# Editing a minibinder against ribonuclease P protein component 4

The target was ribonuclease P protein component 4 from a Nitrososphaeria archaeon.

Target sequence: MQFSMSKLDKKAVAKEIDRLFNLALSSEDEQLKRSAIRHAVALSRSVRVRIPKKYSLLICRKCFSLLSSPKSARIRVRRNRNWLIVIRCLTCGAVKRIPLKR

Starting minibinder: QEDKISKEEFEELMDALEELVMEVMEENGKPPEKVKENFANFGKSYSGLFASNDGKIDATEALSPMIFKAFREIIKSLAQ

Structure prediction before any mutation:
Amino acid sequence: MQFSMSKLDKKAVAKEIDRLFNLALSSEDEQLKRSAIRHAVALSRSVRVRIPKKYSLLICRKCFSLLSSPKSARIRVRRNRNWLIVIRCLTCGAVKRIPLKR
Amino acid sequence: QEDKISKEEFEELMDALEELVMEVMEENGKPPEKVKENFANFGKSYSGLFASNDGKIDATEALSPMIFKAFREIIKSLAQ
């Protein structure tokens, strides 16, 4: 049986995820940004530690680009039953959908 | 494909978007007052457009700049 990380180890990984996102968000080097985000997502998946919504809202999980600029993303607003923010990553074409509560 | 919205729908959408941003900012421990101020100011800058555009505007064109601004403000609050 393989050993799972303890709760303390997961807390340490959650802190490392925060560090990687802070590095990505403060850097002006696009390759460093994407590499840090890629690493944080990989850690999250392998250790099963959730990426906080404050970070996960902002990233493309397929190519690890930030979706905060018209140069990297195209945003559409759709209405179904509730309002929906639809974000297309211009780097890889992946689509993210963010439902609003109303 | 394009969603035209009335002033009432725009206000509803702005409230919903504000709620999302406040939820994220509160999770990060940031006070919500700046968020409320930004959304209030955004609504004022668009109110005249409904009179000029037969009472409806395109939701994507109206909200896309605000959503990008909100995302950049979230990033700014996180980069410390």

All structures and binding effects here are computed estimates that only experiments could confirm.

## Round 1: T60W and I67L

When T60W and I67L were introduced into the starting binder, the first working design, predicted binding weakened. In the binder's third helix, Thr60 had hydrogen-bonded to the backbone of target Val77. Tryptophan lay along target Arg74, Ile75 and Arg76 but gave up that bond, while binder Leu67 kept target Ile75 and lost Ile85. Either loss could have loosened the hold on the target's strands, and neither edit was kept.

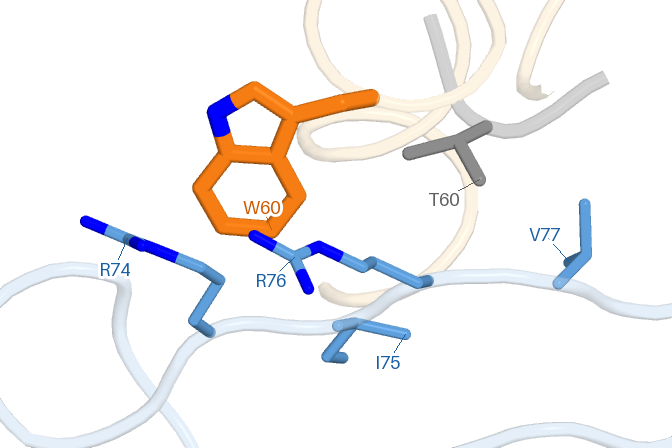
T60W beside target Arg74, Ile75, Arg76 and Val77, with the old side chain gray, the new one orange and target residues blue. Dashes in these pictures mark polar contacts in a single prediction; a bond that most other predictions lack is treated as absent in the text.

## Round 2: A16R, E27N, A59R and F68V

Putting A16R, E27N, A59R and F68V into the binder lowered its predicted affinity, so the set was dropped. Binder Phe68 had spread across the target's Ser68–Pro70 loop, Ala73 and Ile75, and the shorter valine missed Pro70 and Ala73. Binder Glu19 also lost its salt bridge to target Arg102, perhaps disturbed by the new positive charge at nearby position 16. Binder positions 27 and 59 made little contact after the edits.

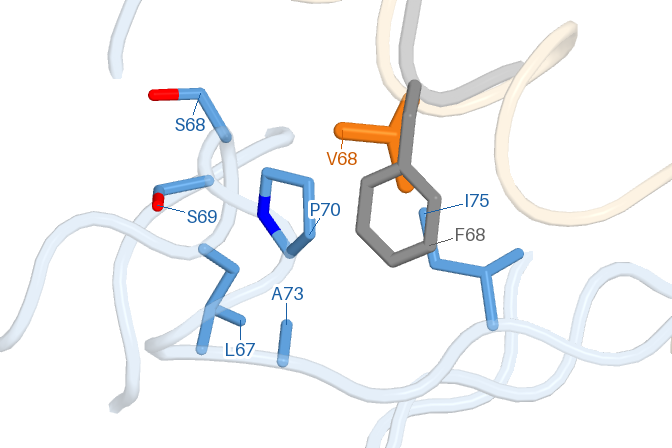
F68V with target Ser68, Ser69, Pro70, Ala73 and Ile75.

## Round 3: I57L and F71L

Adopting I57L and F71L was predicted to hold the target more weakly, and both were discarded. Binder position 57 had no lasting contact in either form. Binder Phe71, however, had reached target Leu57, Leu58, Ser68 and Ile87, whereas leucine met only Leu58. This largely hydrophobic site seemed to need more than a smaller aliphatic side chain could supply.

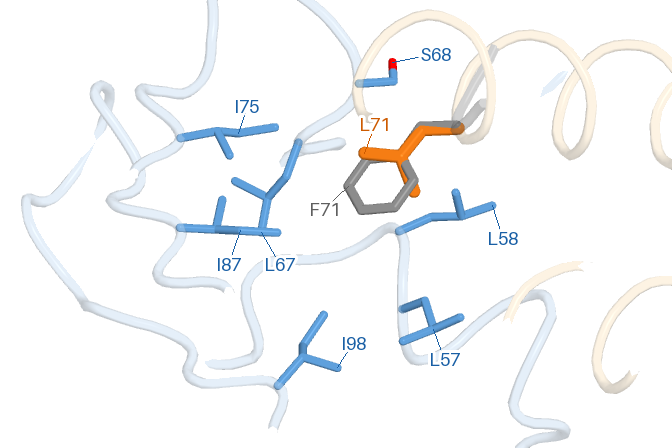
F71L among target Leu57, Leu58, Ser68 and Ile87.

## Round 4: D3E, E23L, I67V and F68I

With D3E, E23L, I67V and F68I in place, the modelled binder bound far worse, and the working design stood. Binder Leu23 could not form glutamate's salt bridge to target Lys53. In the binder's third helix, Val67 lost target Ile85 and Ile68 lost target Ala73, while loop position 3 stayed peripheral. Losses on both helices may have added up.

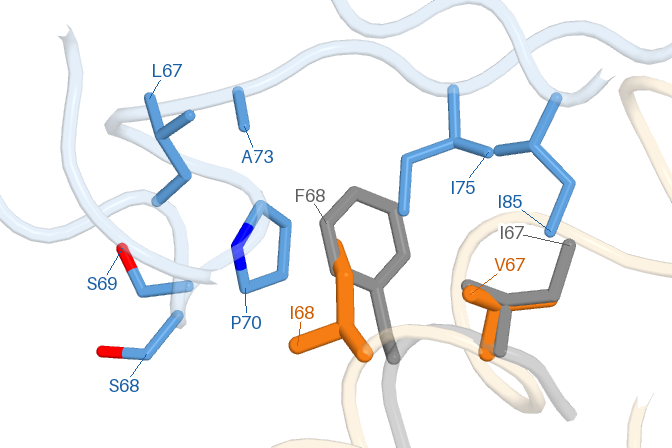
F68I and I67V near target Ser68, Pro70, Ala73, Ile75 and Ile85.

## Round 5: L13F and K44R

Next to the working design, the variant with L13F and K44R was predicted to bind better, and it took over. In the binder's first helix, Leu13 had rested against target Val77 and Trp83. Phenylalanine kept both and extended to Ile85 and Leu100, apparently filling this hydrophobic patch more completely. Binder position 44 stayed off the interface, making L13F the likelier contributor, though it was not tested alone.

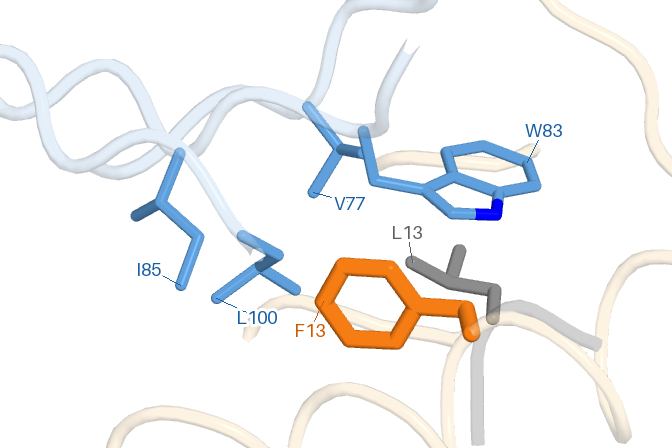
L13F with target Val77, Trp83, Ile85 and Leu100.

## Round 6: E19R and L20D

When E19R and L20D entered the working design, computed binding weakened, and they were rejected. Arginine at binder position 19 replaced a salt bridge to target Arg102 with a like charge. Aspartate at 20 put a carboxylate where leucine had nestled against target Leu57 and Leu100. Both swaps looked chemically mismatched, and binder Glu23 lost its salt bridges too.

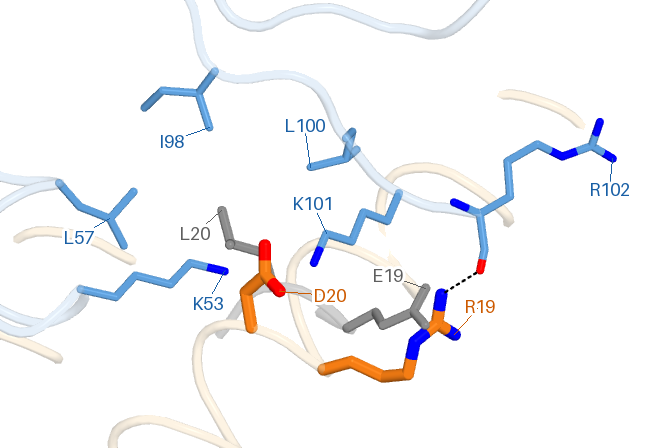
L20D and E19R near target Leu57, Leu100, Lys101 and Arg102.

## Round 7: F42A and I67V

Putting F42A and I67V into the binder left predicted affinity about level, and the working design was retained. Binder position 42, in the second helix, did not engage the target. Val67 this time preserved isoleucine's contacts with target Ile75 and Ile85, suggesting that I67V was not the main cause of the drop in round 4.

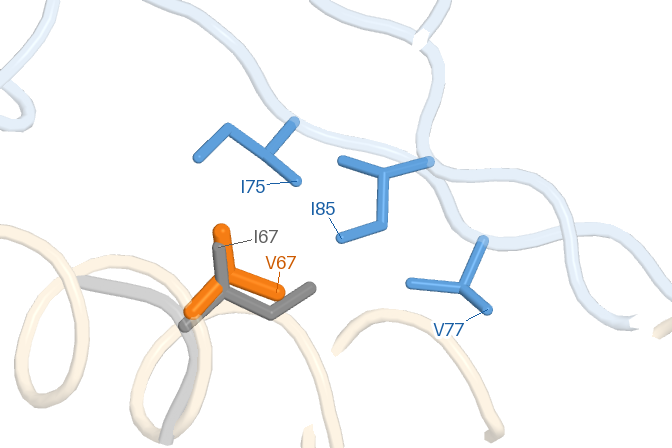
I67V beside target Ile75, Val77 and Ile85.

## Round 8: L63H and F68Y

Adopting L63H and F68Y was expected to loosen the hold on the target, so neither was taken up. Binder His63 still touched target Val77, and Tyr68 kept most of phenylalanine's contacts while hydrogen-bonding to the backbone of target Ala73. The contacts did not readily explain the decline, although burying more polar groups can cost more than a new hydrogen bond repays.

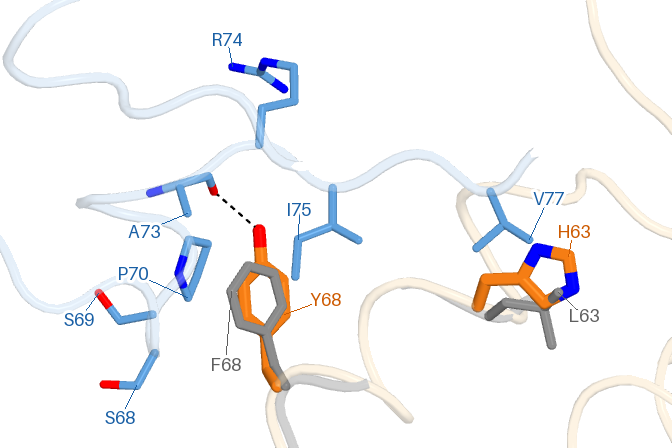
F68Y and L63H with target Ser68, Pro70, Ala73, Ile75 and Val77.

## Round 9: E9A, A16V, I67F and F68L

With E9A, A16V, I67F and F68L, the binder was predicted to bind far worse, and all were set aside. Binder Ala9 and Phe67 kept their predecessors' partners, and Val16 added target Trp83 and Arg102. However, binder Leu68 fell short of target Pro70 and Ala73, and binder Glu19 lost its salt bridge to target Arg102. These losses echoed round 2, again with positions 16 and 68 changed together.

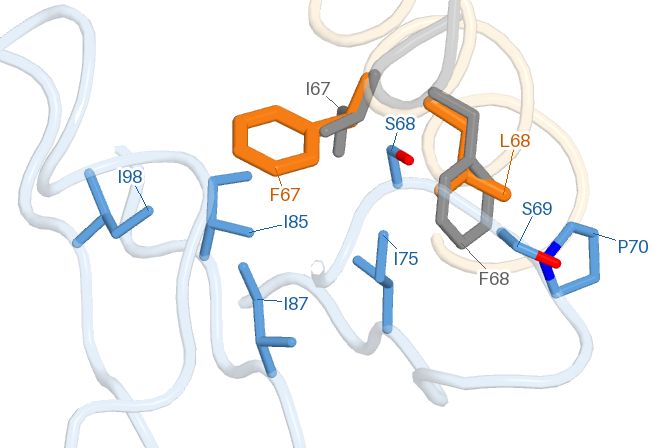
F68L and I67F near target Ser68, Pro70, Ile75 and Ile85.

## Round 10: F13L and F71I

Compared with the working design, the variant with F13L and F71I bound worse in the model and was dropped. Returning binder position 13 to leucine surrendered target Ile85 and Leu100. Isoleucine at binder position 71 kept only target Ser68, losing Leu58 and Ile87. Both patches appeared to suit the reach of an aromatic ring.

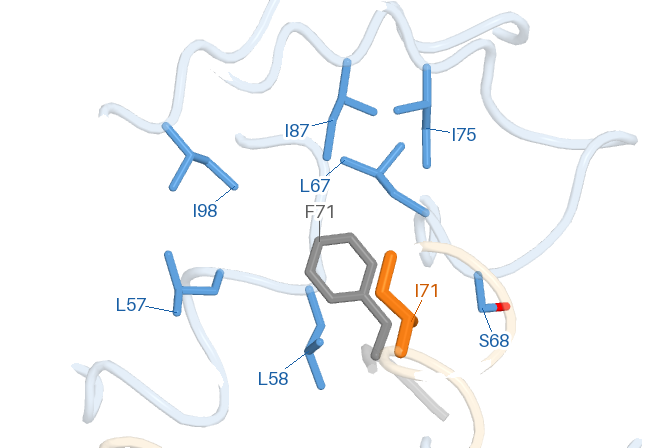
F71I among target Leu58, Ser68 and Ile87.

## Round 11: E9Y and L78A

When E9Y and L78A were introduced, predicted binding fell, and the working design was unchanged. Binder Tyr9 lay against target Trp83 just as glutamate had. Near the end of the binder's third helix, Ala78 still met target Lys54 and Tyr55 but could not reach Leu25. That lost hydrophobic contact was a plausible cause.

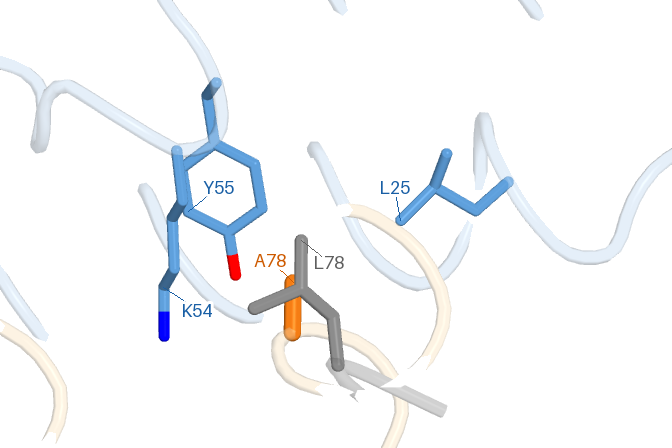
L78A with target Leu25, Lys54 and Tyr55.

## Round 12: D15N and I74L

Putting D15N and I74L into the binder reduced its computed affinity, and neither was retained. Neutral Asn15 lacked the backbone hydrogen bond that binder Asp15 had shared with target Arg102. Binder position 74 only grazed the target in either form, yet binder Phe71 lost target Ser68 and Ile87, and binder Leu78 lost target Tyr55. Ile74 may have helped to seat its neighbors.

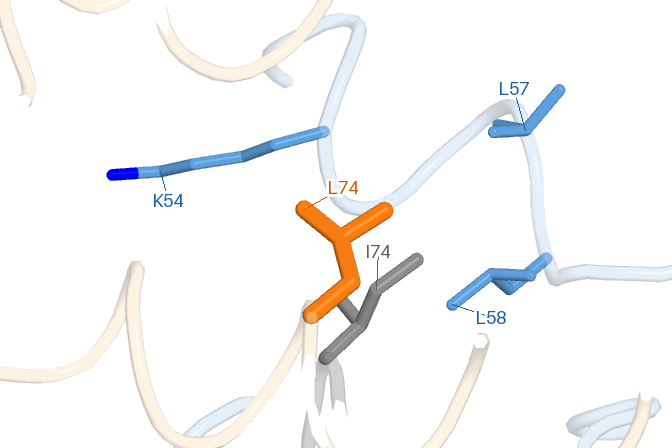
I74L near target Lys54, Leu57 and Leu58.

## Round 13: E12D and P65S

Adopting E12D and P65S was predicted to hold the target more tightly, and both were carried forward. Binder Glu12 had formed a salt bridge with target Arg79. The shorter aspartate kept it, added one to Arg102 and hydrogen-bonded to Trp83, suggesting a better-placed negative charge. Binder position 65 stayed clear of the target, but removing proline may have eased the third helix, where Ser64 now touched target Ile75.

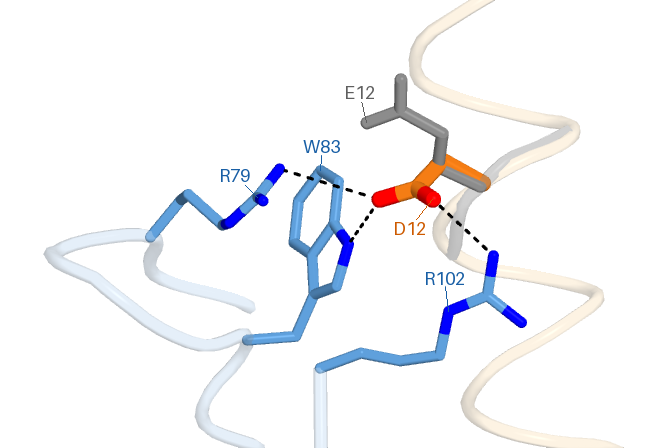
E12D with target Arg79, Trp83 and Arg102.

## Round 14: F68G and I74V

With F68G and I74V in place, modelled binding was far worse, and the pair was discarded. Glycine removed the binder's ring from the target's Ser68–Pro70 loop and Ala73, and it also tends to destabilize helices. Binder Val74 lost isoleucine's contact with target Lys54. As in round 12, changing position 74 coincided with the binder slipping off target Ile87 and Tyr55.

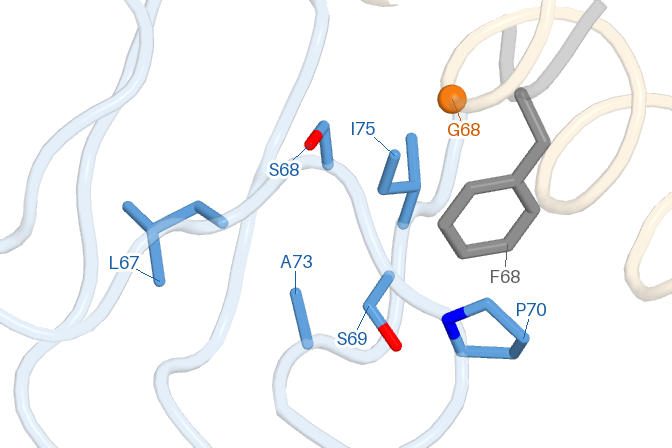
F68G beside target Ser68, Ser69, Pro70, Ala73 and Ile75.

## Round 15: L20I and F71Y

Next to the working design, the variant with L20I and F71Y was predicted to bind about equally well and did not replace it. Binder Ile20 kept target Leu100 but lost Leu57. Binder Tyr71 preserved phenylalanine's contacts, added target Leu57 and Leu67, and hydrogen-bonded to the Leu57 backbone. Either both edits were tolerated, or a gain offset a loss.

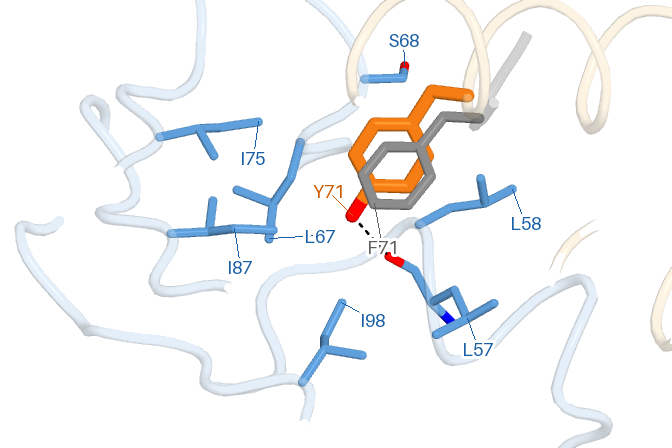
F71Y among target Leu57, Leu58, Leu67, Ser68 and Ile87.

## Round 16: F13M and L20A

When F13M and L20A were introduced, computed binding weakened greatly, and both were rejected. Binder Met13 met target Val77, Trp83 and Leu100, as phenylalanine had. Binder Ala20, however, lost target Leu57 and scarcely reached Leu100, and nearby contacts with target Lys53 and Arg102 disappeared. A gap at position 20 was the more visible explanation, though the flexible methionine may also have fitted less snugly.

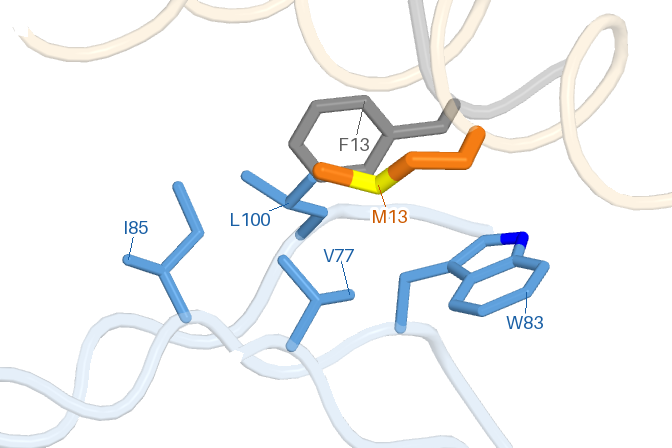
F13M with target Val77, Trp83, Ile85 and Leu100.

## Round 17: D15S, A59R, R72N and A79L

Putting D15S, A59R, R72N and A79L into the binder raised its predicted affinity, and this became the working design. At the end of the third helix, binder Leu79 reached target Leu25 and Ser26, where alanine had made no lasting contact. Binder Asn72 gained a hydrogen bond to the backbone of target Ser68. Binder Ser15 traded a salt bridge with target Arg102 for a hydrogen bond, and Arg59 only brushed target Trp83. The new packing and backbone bond plausibly helped, but no edit was isolated.

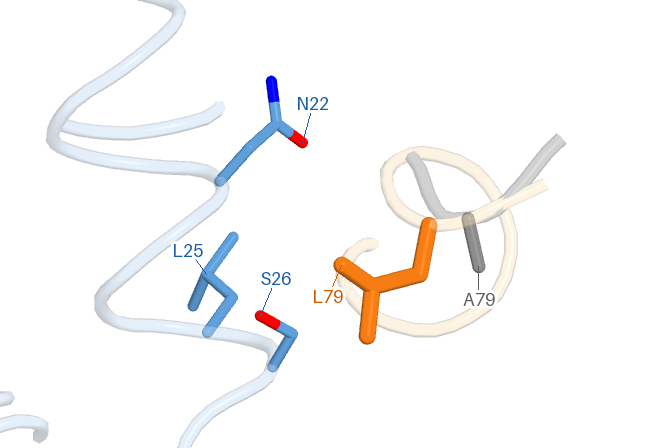
A79L near target Asn22, Leu25 and Ser26.

## Round 18: A16Y, L20W, S64Y and F68V

Adopting A16Y, L20W, S64Y and F68V was predicted to hold the target far more weakly, so none was kept. Binder Tyr16 made new contacts, including a hydrogen bond to target Asn82, Trp20 exchanged target Leu57 for Ile98, and Tyr64 stayed on target Ile75. Meanwhile, binder Val68 lost steady contact altogether, Phe13 lost target Ile85 and Leu100, and Glu19 lost its salt bridge. The bulky rings may have wedged the first helix out of place.

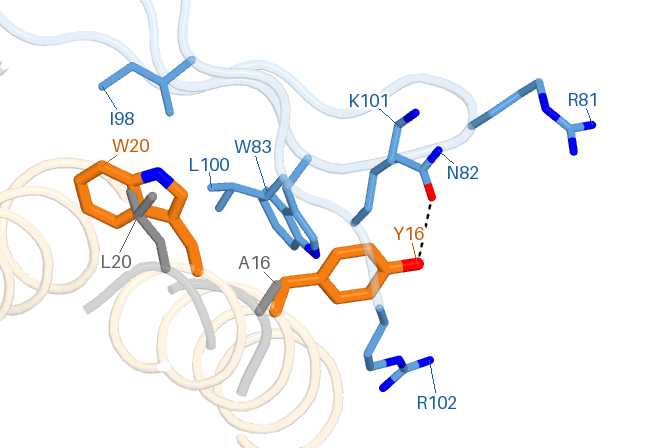
A16Y and L20W with target Asn82, Trp83, Ile98, Leu100 and Arg102.

## What the predictions favor

The best design came from round 17 and carried E12D, L13F, D15S, K44R, A59R, P65S, R72N and A79L. It was predicted to bind far better than the start, with a confidently modelled interface.

Final sequence: QEDKISKEEFEDFMSALEELVMEVMEENGKPPEKVKENFANFGRSYSGLFASNDGKIDRTEALSSMIFKAFNEIIKSLLQ

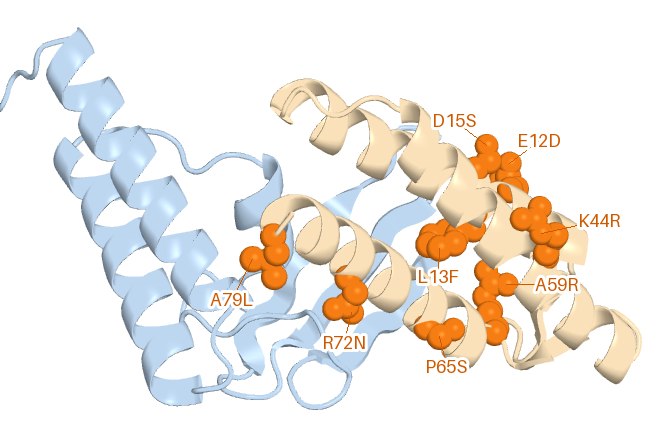
The whole final complex, with the target pale blue, the binder pale orange and side chains that differ from the start as orange spheres.

On the binder's first helix, the predictions favored phenylalanine at 13 against target Val77, Trp83, Ile85 and Leu100, a small alanine at 16, and a medium hydrophobic side chain at 20. Around this core they favored binder Asp12, Glu19 and Glu23, whose negative charges complemented target Arg79, Lys101 and Arg102.

On the third helix, they favored isoleucine or valine at 67, phenylalanine at 68 over the target's Ser68–Pro70 loop, and an aromatic ring at 71 against target Leu58 and Ile87. Binder Ile75, Leu78 and Leu79 covered target Leu25, Asn72 bonded to the target's backbone, and Ile74 appeared to play a supporting role.

Because edits came in groups, the warnings are inferences too. The predictions argued against replacing binder Phe68, trading the rings at 13 and 71 for aliphatic side chains, or shrinking Leu78. They also disfavored enlarging Ala16, making position 20 tiny, charged or very bulky, and removing the acids that faced the target's basic residues.